# Mutating a nanobody against an acidic face of a HicB family protein

The surface this nanobody covers is mostly helical, with a short loop between the helices. It is crowded with Asp and Glu, interrupted by tyrosines and a lysine. The target is a putative HicB family RNase H-like nuclease from Alteromonadales, possibly just one domain of it.

Target sequence: MKKILFAGLFLTLFSSVSYSEESQVELKQAPKEYVLAVLKTCQEYAVEDEIEKDELAKYLLSCVNDELESEDYFPIKVLPKI

Starting nanobody: QVQLVESGGGSVQAGGSLRLSCAASGYTRSIKVMGWFRQAPGKEREGVAALDILFDRTYYADSVKGRFTVSLDNAKNTVYLQMNSLKPEDTALYYCAAAKRAGRNYLPEERYDYWGQGTQVTVSA

Predicted starting complex, target first:
């Protein structure tokens, strides 16, 4: 997937060959204390947004992973205990 | 940042149909709700339809239920508003909007983080 074949294309034509911009950034593991802080904020949002008990786990996981991805962290699969 | 661009507006006779499109670009993974609003001349902007992407739910204003359908093409990051059985009262500037947070039974404009510039729909008698 890396770029040797495509470097020549950039020089000779403005080819619309897309390569993923996301491949420039390596993801990292979020510190547990950061994940817990984000989770607390997401729990406050869930109350404000009137999220039902049976929807809460999905909502919180989505909310936490949105923040983690925005900071280039790996998403988590399981919410941490508080 | 998210940018929203509406298209598909135009003029149609009463009873006709139009399909509006809203193309989203930028960081669209954060979007949980896509909504449609409209503003008729001299009136306040009102919610028309919304699609909650996280929970796969749709909401419609009573005035458009059974006539309008909101849908999403996730591959194109595009939400549609199919408008059937159009009435002169549907004449308005139609806006697409997006929200970063899901919520129950919600069409109020204060919940939406991103807005398009609008597309005109005109329905003649």
């Amino acid at each position: 997937m890396k770029k040797i074949l495509f470097a020549g294309l950039f020089l000779t034509l403005f080819s619309s060959v897309s390569y993923s911009e996301e491949s420039q950034v390596e993801l990292k593991q979020a510190p547990k204390e950061y994940v817990l802080a984000v989770l607390k904020t997401c729990q406050e949002y869930a109350v404000e947004d009137e999220i039902e008990k049976d929807e809460l786990a999905k909502y919180l996981l989505s909310c936490v992973n949105d923040e983690l991805e925005s900071e280039d962290y790996f998403p988590i699969k399981v919410l941490p205990k508080i | 940042q998210v940018q929203l661009v509406e298209s598909g507006g135009g003029s149609v006779q009463a009873g006709g149909s139009l399909r509006l499109s809203c193309a989203a670009s930028g960081y669209t993974r954060s979007i949980k709700v896509m909504g449609w609003f409209r503003q008729a001349p001299g009136k306040e902007r009102e919610g028309v339809a919304a699609l909650d992407i996280l929970f796969d739910r749709t909401y419609y204003a009573d005035s458009v239920k059974g006539r309008f359908t909101v849908s999403l093409d996730n591959a194109k990051n595009t939400v549609y508003l199919q408008m059937n059985s159009l009435k002169p009262e549907d004449t308005a500037l139609y806006y697409c909007a997006a929200a970063k947070r899901a919520g129950r039974n919600y069409l109020p404009e204060e919940r939406y983080d991103y807005w398009g510039q609008g597309t005109q729909v005109t329905v003649s008698a």

Numbering runs sequentially along each chain, with no antibody scheme. All structures and binding effects here, however plausible, are computed and not measured.

At the outset, the binder's Lys32 (CDR1), Arg57 (CDR2), and Arg101, Arg104 and Arg111 (CDR3) pair with target carboxylates, while its Leu54 and Phe55 (CDR2) lie against the target's Lys58 and Tyr59. Each mutant is built on and compared with the incumbent, the best design so far.

## 1. Tyr27 to Ile and Lys32 to Gly

Predicted affinity for this mutant falls sharply. In CDR1, Tyr27 only grazes the target's Asp66, Glu69 and Ser70, whereas Lys32 forms a salt bridge with Asp66. The mutant has no reliable modelled placement. Losing the charge pair is a plausible cause, though neither mutation is tested alone. The starting design remains the incumbent.

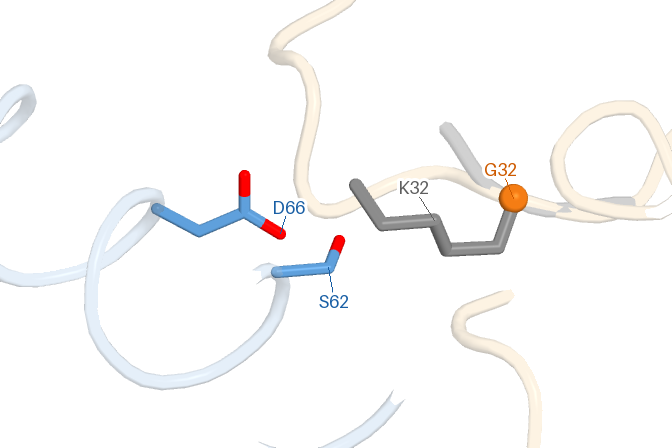
Lys32 to Gly overlaid on the earlier pose near Ser62 and Asp66, with the old side chain gray, the new residue orange and target residues blue. Dashes in these pictures mark polar contacts in a single prediction; a bond that most other predictions lack is treated as absent in the text.

## 2. Ser30 to Arg and Gly103 to Thr

Were the binder to take on these mutations, predicted binding would improve. Ser30 (CDR1) hardly reaches the target's Asp66, but Arg lies against it and forms a salt bridge with Glu67. In CDR3, Thr103 turns glycine's glancing contact with the target's Asp49 into proper packing, and the binder repositions. Either added side chain could be helping, and both are carried forward.

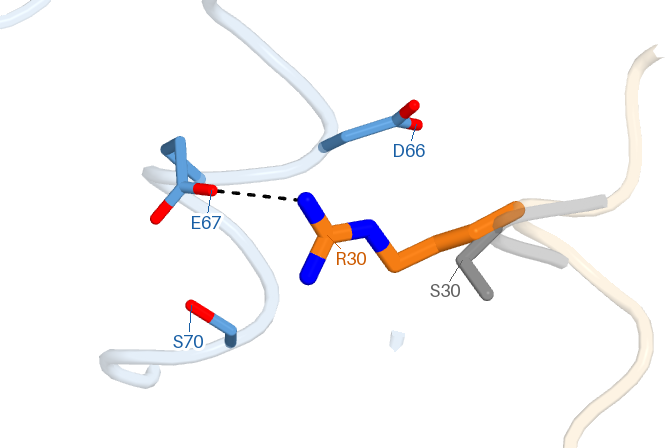
Ser30 to Arg beside the target's Asp66, Glu67 and Ser70.

## 3. Arg101 to Asn

Once this mutation is made, the modelled interaction is severely undermined. Arg101 rests against the target's Tyr45 and forms salt bridges with Glu48 and Asp49. Short, neutral Asn offers neither the reach nor the charge, which probably explains why no convincing complex emerges. Arg stays.

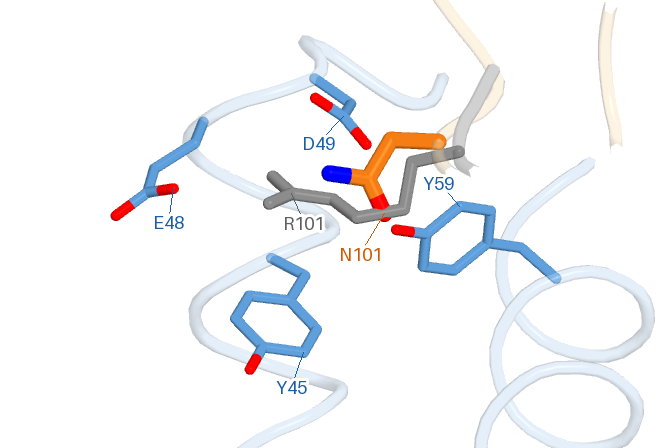
Arg101 to Asn with the target's Tyr45, Glu48, Asp49 and Tyr59.

## 4. Arg29 to Asn, Phe55 to Ile and Arg104 to Asn

Predicted affinity for the triple mutant drops steeply. In the incumbent, Arg29 (CDR1) pairs with the target's Glu69, Phe55 covers Glu55, Lys58 and Tyr59, and Arg104 pairs with Glu52 and Glu55. The mutant cannot be placed with confidence. With all three CDRs altered, no single mutation can be blamed, and none is kept.

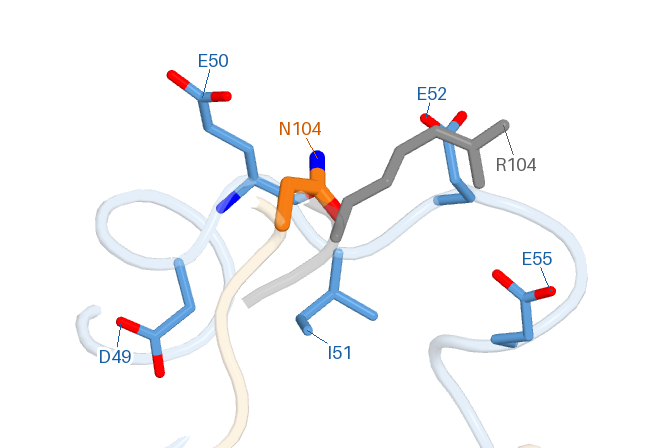
Arg104 to Asn near the target's Asp49, Glu50, Glu52 and Glu55.

## 5. Tyr27 to Ser and Arg104 to Leu

Adopting this pair would bring a large predicted loss of binding. In the incumbent, Tyr27 hydrogen bonds to the target's Glu69, and Arg104 sits among Asp49, Glu50, Glu52 and Glu55. The mutant finds no dependable pose. Ser may be too short for the first job, and Leu's side chain cannot hydrogen bond to the surrounding acids. Both are dropped.

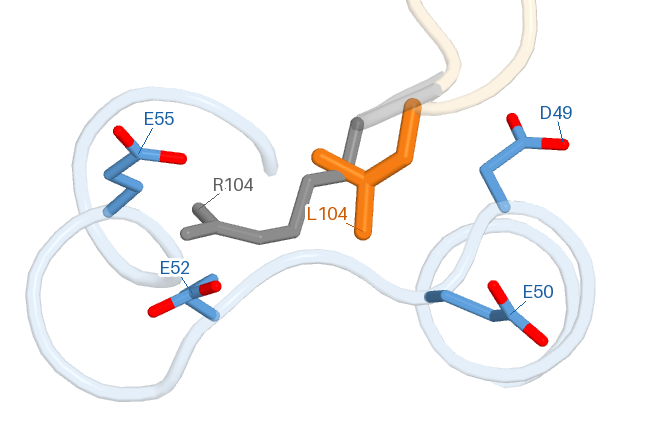
Arg104 to Leu among the target's Asp49, Glu50, Glu52 and Glu55.

## 6. Asn105 to Met

With this mutation made, the predicted interaction stays about as strong as the incumbent's. Asn105 (CDR3) hydrogen bonds to the target's Glu50, which Met merely brushes. The binder resettles, bringing its Ala102 against the target's Tyr59, and that may offset the loss. The incumbent stands.

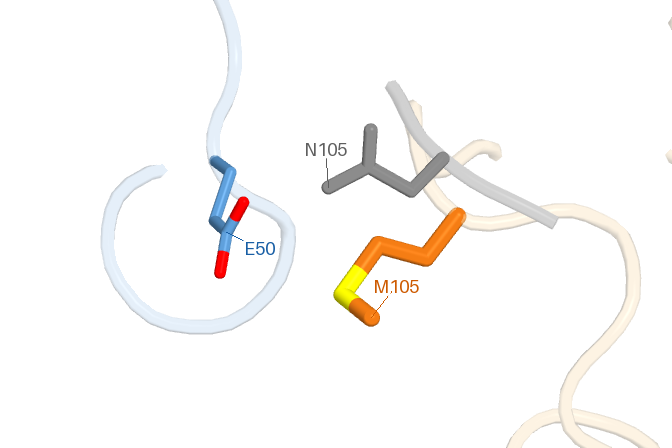
Asn105 to Met beside the target's Glu50.

## 7. Arg101 to Tyr

Predicted affinity goes far down for this mutant. Tyr could in principle lie against the target's Tyr45, but it cannot replace arginine's salt bridges to Glu48 and Asp49, and no credible complex results. Taken with the Asn mutant, this suggests that the site needs a positive charge with reach, and bulk is no substitute. Arg is retained.

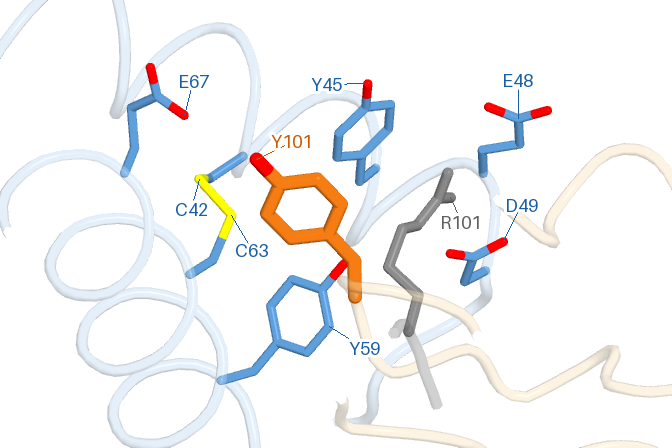
Arg101 to Tyr amid target residues including Tyr45, Glu48, Asp49 and Tyr59.

## 8. Arg111 to Lys

Were the binder to take Lys here, predicted binding would hardly change. Arg111's salt bridge with the target's Asp49 gives way to faint contact with Glu48 and Asp49 as the binder moves. That particular bridge seems dispensable, at least while the positive charge remains. The incumbent keeps Arg.

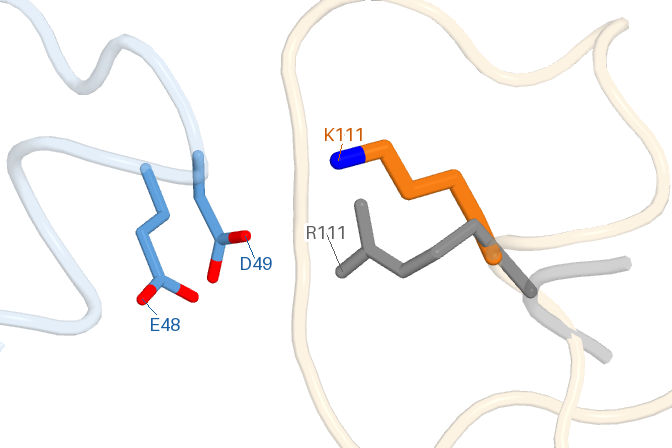
Arg111 to Lys near the target's Glu48 and Asp49.

## 9. Arg29 to Tyr, Leu54 to Asp and Asn105 to His

Once these mutations are in, the modelled interaction is badly weakened. The original residues supply, in order, a salt bridge to the target's Glu69, packing over Lys58, Tyr59 and Ser62, and a hydrogen bond to Glu50. No trustworthy pose remains. Removing a cation and adding a carboxylate probably suits this acidic face poorly, although the effects cannot be separated. All are discarded.

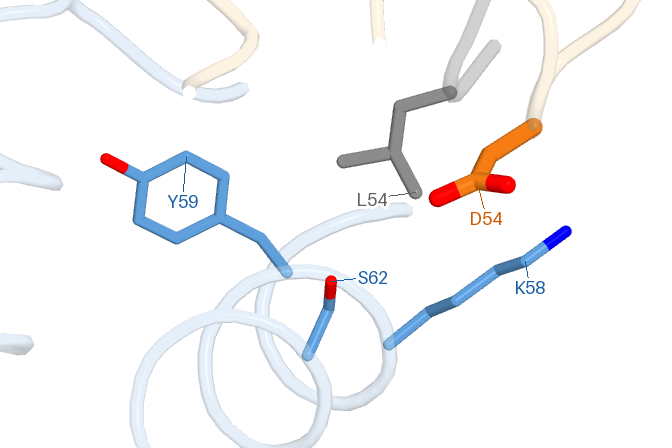
Leu54 to Asp by the target's Lys58, Tyr59 and Ser62.

## 10. Leu54 to Phe and Arg104 to Asn

Predicted affinity for this double mutant goes up. Phe54 keeps leucine's backbone hydrogen bond to the target's Lys58 and covers Lys58, Tyr59 and Ser62 with a broader side chain. Asn104 gives up the salt bridges but preserves the main-chain hydrogen bond with Asp49, and hydrogen bonds to Glu55 and the backbone of Glu50.

As the binder adjusts, Phe55 trades the target's Tyr59 for Ile51, Ala102 meets Tyr59, Arg111 bonds to the Glu48 backbone, and Arg30 releases Glu67. Neither mutation can claim sole credit, but Asn104, also present in mutant 4, is evidently acceptable in this setting. This becomes the incumbent.

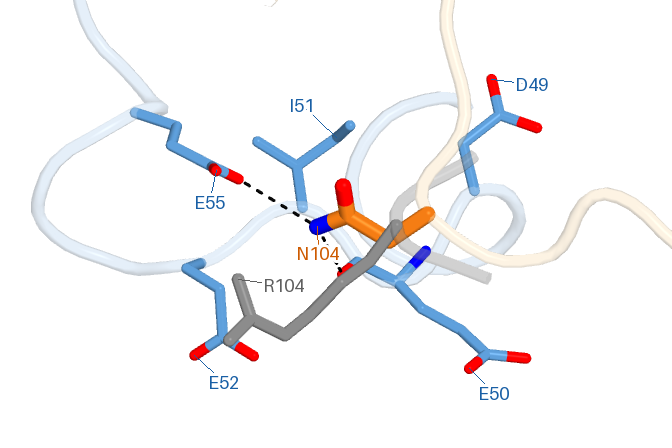
Arg104 to Asn alongside the target's Asp49, Glu50, Ile51, Glu52 and Glu55.

## 11. Ala102 to Pro and Asn105 to Met

Taking on this pair would mean a predicted loss of binding. Pro102 still contacts the target's Tyr59, and Met105 leans on Glu50 in place of a hydrogen bond. However, Asn104 loses its bond to the target's Glu55, and Phe55 leaves Ile51. Proline may constrain CDR3 awkwardly, though it is not tested alone. Neither mutation is kept.

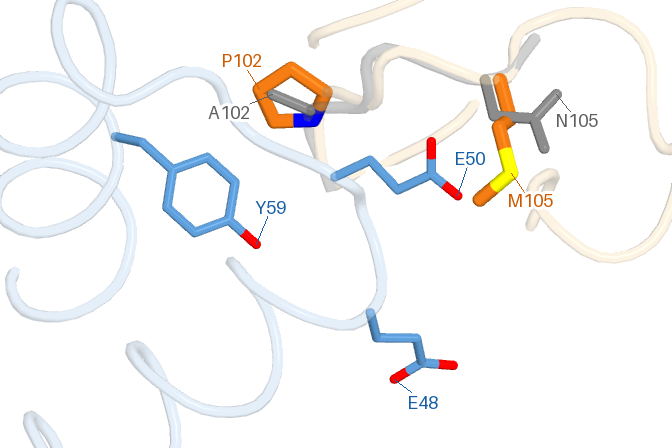
Ala102 to Pro and Asn105 to Met with the target's Glu48, Glu50 and Tyr59.

## 12. Asp52 to Ser and Asn105 to Met

After these mutations, the predicted interaction is much weaker. Binder position 52 (CDR2) has no consistent target contact with either side chain, and Met105 drifts off the target's Glu50. That lost hydrogen bond hardly explains so large a drop, given mutant 6. The incumbent is unchanged.

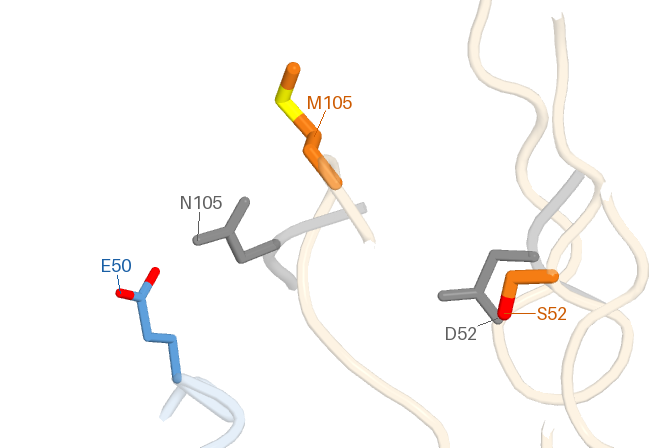
Asn105 to Met and Asp52 to Ser, shown with the target's Glu50.

## 13. Lys100 to Leu, Asn105 to Met and Pro108 to Ala

Predicted affinity rises for this CDR3 mutant. Leu100, like Lys, only skims the target's Asp66, and position 108 stays clear of the target. Met105 now lies against Asp49 and Glu50. Arg101 gains a hydrogen bond to the target's Tyr59 and Thr103 to Asp49, while Phe55 loses Ile51. Given Met105's mixed results, the combination may simply seat the loop better. All three are carried forward.

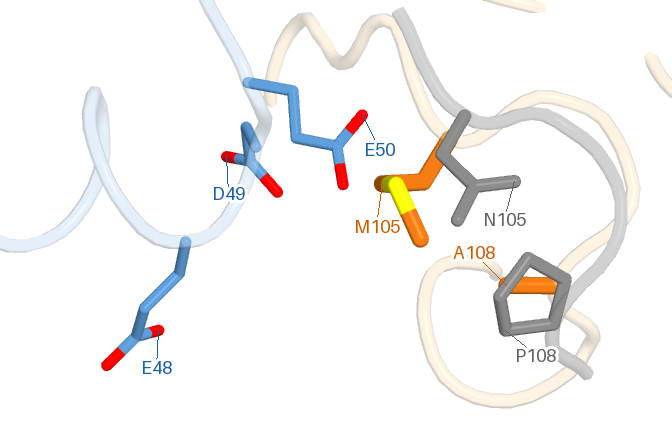
Asn105 to Met and Pro108 to Ala near the target's Glu48, Asp49 and Glu50.

## 14. Asp52 to Ser

Were the binder to take this mutation alone, predicted binding would improve. Neither Asp nor Ser engages the target consistently. Phe55 regains the target's Ile51 and Arg111 settles against Glu48, while Arg101 lets go of Tyr59. The effect looks indirect, perhaps through loop shape or reduced charge repulsion. It must also depend on context, since mutant 12 has the same Ser52 and Met105 without Leu100 and Ala108. Ser52 joins the incumbent.

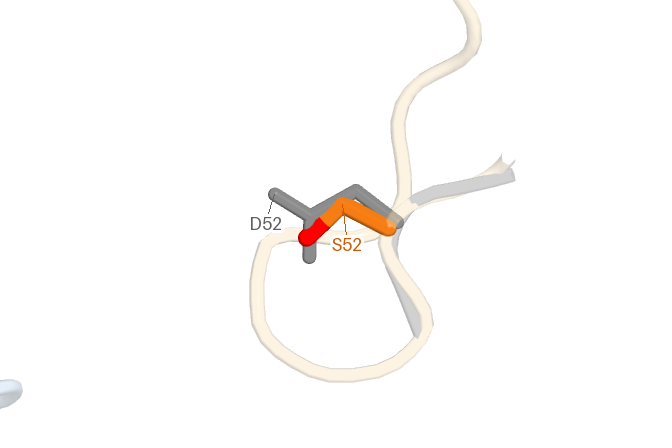
Asp52 to Ser, with the old binder overlaid on the new pose and no target residue close enough to draw.

## 15. Ile53 to Glu and Ala102 to Phe

Once this pair is introduced, the modelled interaction deteriorates greatly. Ile53 (CDR2) makes no lasting target contact, while Ala102 sits against the target's Tyr59. The mutant lacks a convincing placement. Phe may crowd that spot, or Glu may disturb CDR2 and add unwelcome negative charge. Both are set aside.

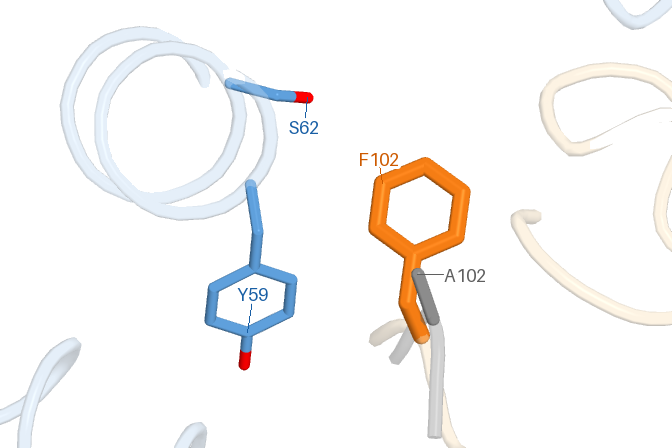
Ala102 to Phe next to the target's Tyr59 and Ser62.

## 16. Tyr27 to Arg and Phe55 to Leu

Predicted affinity for this mutant goes down. Arg27 loses even tyrosine's faint contact with the target's Glu69, so the added charge finds no steady partner. Phe55 lies against the target's Ile51 and Glu55, whereas Leu only grazes Glu55. Reduced packing is a likely contributor, and the incumbent holds.

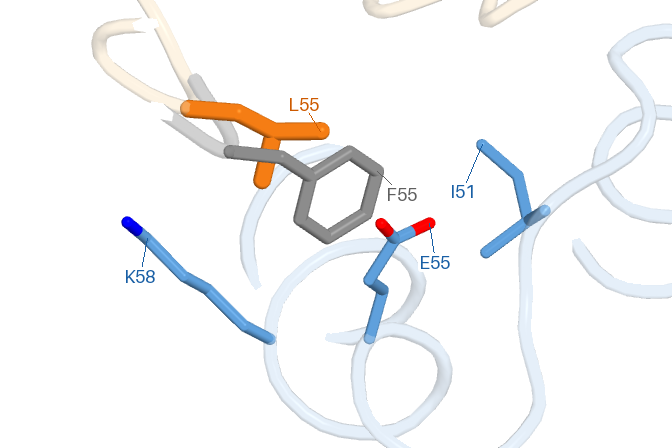
Phe55 to Leu near the target's Ile51, Glu55 and Lys58.

## 17. Ile53 to Gln and Phe55 to Asn

With these mutations, the binder would suffer a large predicted loss of binding. Position 53 remains out of contact, and small, polar Asn55 loses the target's Ile51 and scarcely meets Glu55. Phe54 moves onto Glu55 and away from Ser62, while Arg30 and Arg57 lose their salt bridges to the target's Asp66 and Glu55, respectively. CDR2 appears to be seated differently, and either mutation could contribute. Neither is kept.

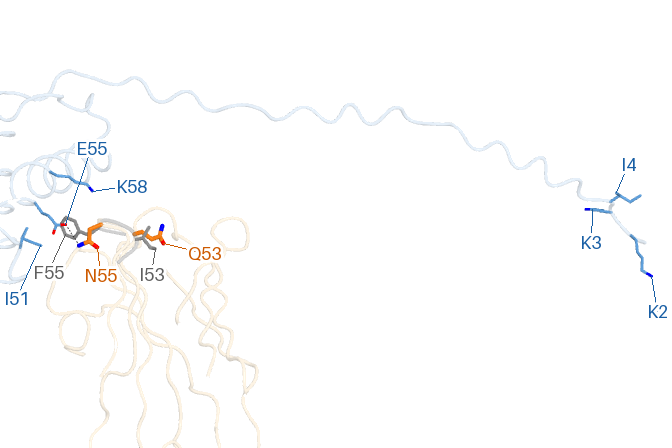
Phe55 to Asn and Ile53 to Gln with target residues including Ile51, Glu55 and Lys58.

## What this target wants from a binder

The best design is mutant 14, which carries Arg30, Ser52, Phe54, Leu100, Thr103, Asn104, Met105 and Ala108. It is predicted to bind far better than the start, with a confidently modelled interface.

Final sequence: QVQLVESGGGSVQAGGSLRLSCAASGYTRRIKVMGWFRQAPGKEREGVAALSIFFDRTYYADSVKGRFTVSLDNAKNTVYLQMNSLKPEDTALYYCAAALRATNMYLAEERYDYWGQGTQVTVSA

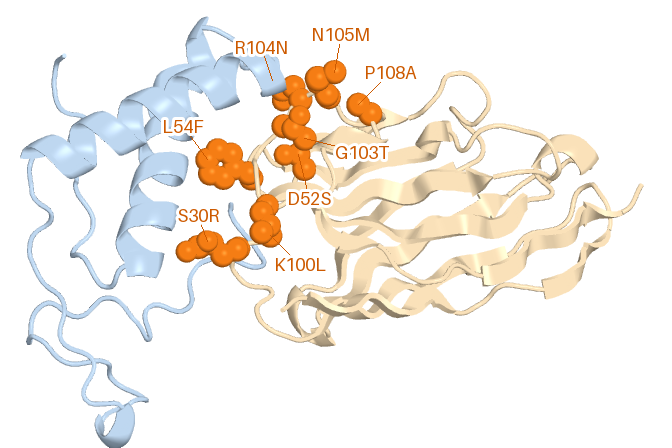
The whole final complex, with the target pale blue, the binder pale orange and side chains that differ from the start as orange spheres.

The predictions favor long, positive side chains positioned to reach carboxylates. The clearest case is the binder's Arg101, against the target's Tyr45, Glu48 and Asp49. The binder's Arg29, Arg30 and Lys32 serve Asp66 and Glu69, Arg57 serves Glu55, and Arg111 serves Asp49, though Lys is tolerated there.

They also favor aromatic packing from CDR2, with Phe54 over the target's Lys58, Tyr59 and Ser62, and Phe55 against Ile51 and Glu55. In CDR3, the preferred design has a small Ala102 against Tyr59, and Thr103 and Asn104 hydrogen bonding around Asp49 and Glu50, so not every acid needs a salt bridge.

The changes to avoid, on these predictions, are neutral replacements for Arg101 and, less certainly because they come only in combinations, removing the charge at 29 or 32, shrinking Phe55, replacing Ala102 with Pro or Phe, and adding acids to CDR2. Ser52 and Met105 appear in both stronger and weaker predicted binders, so judge them together with the surrounding loops.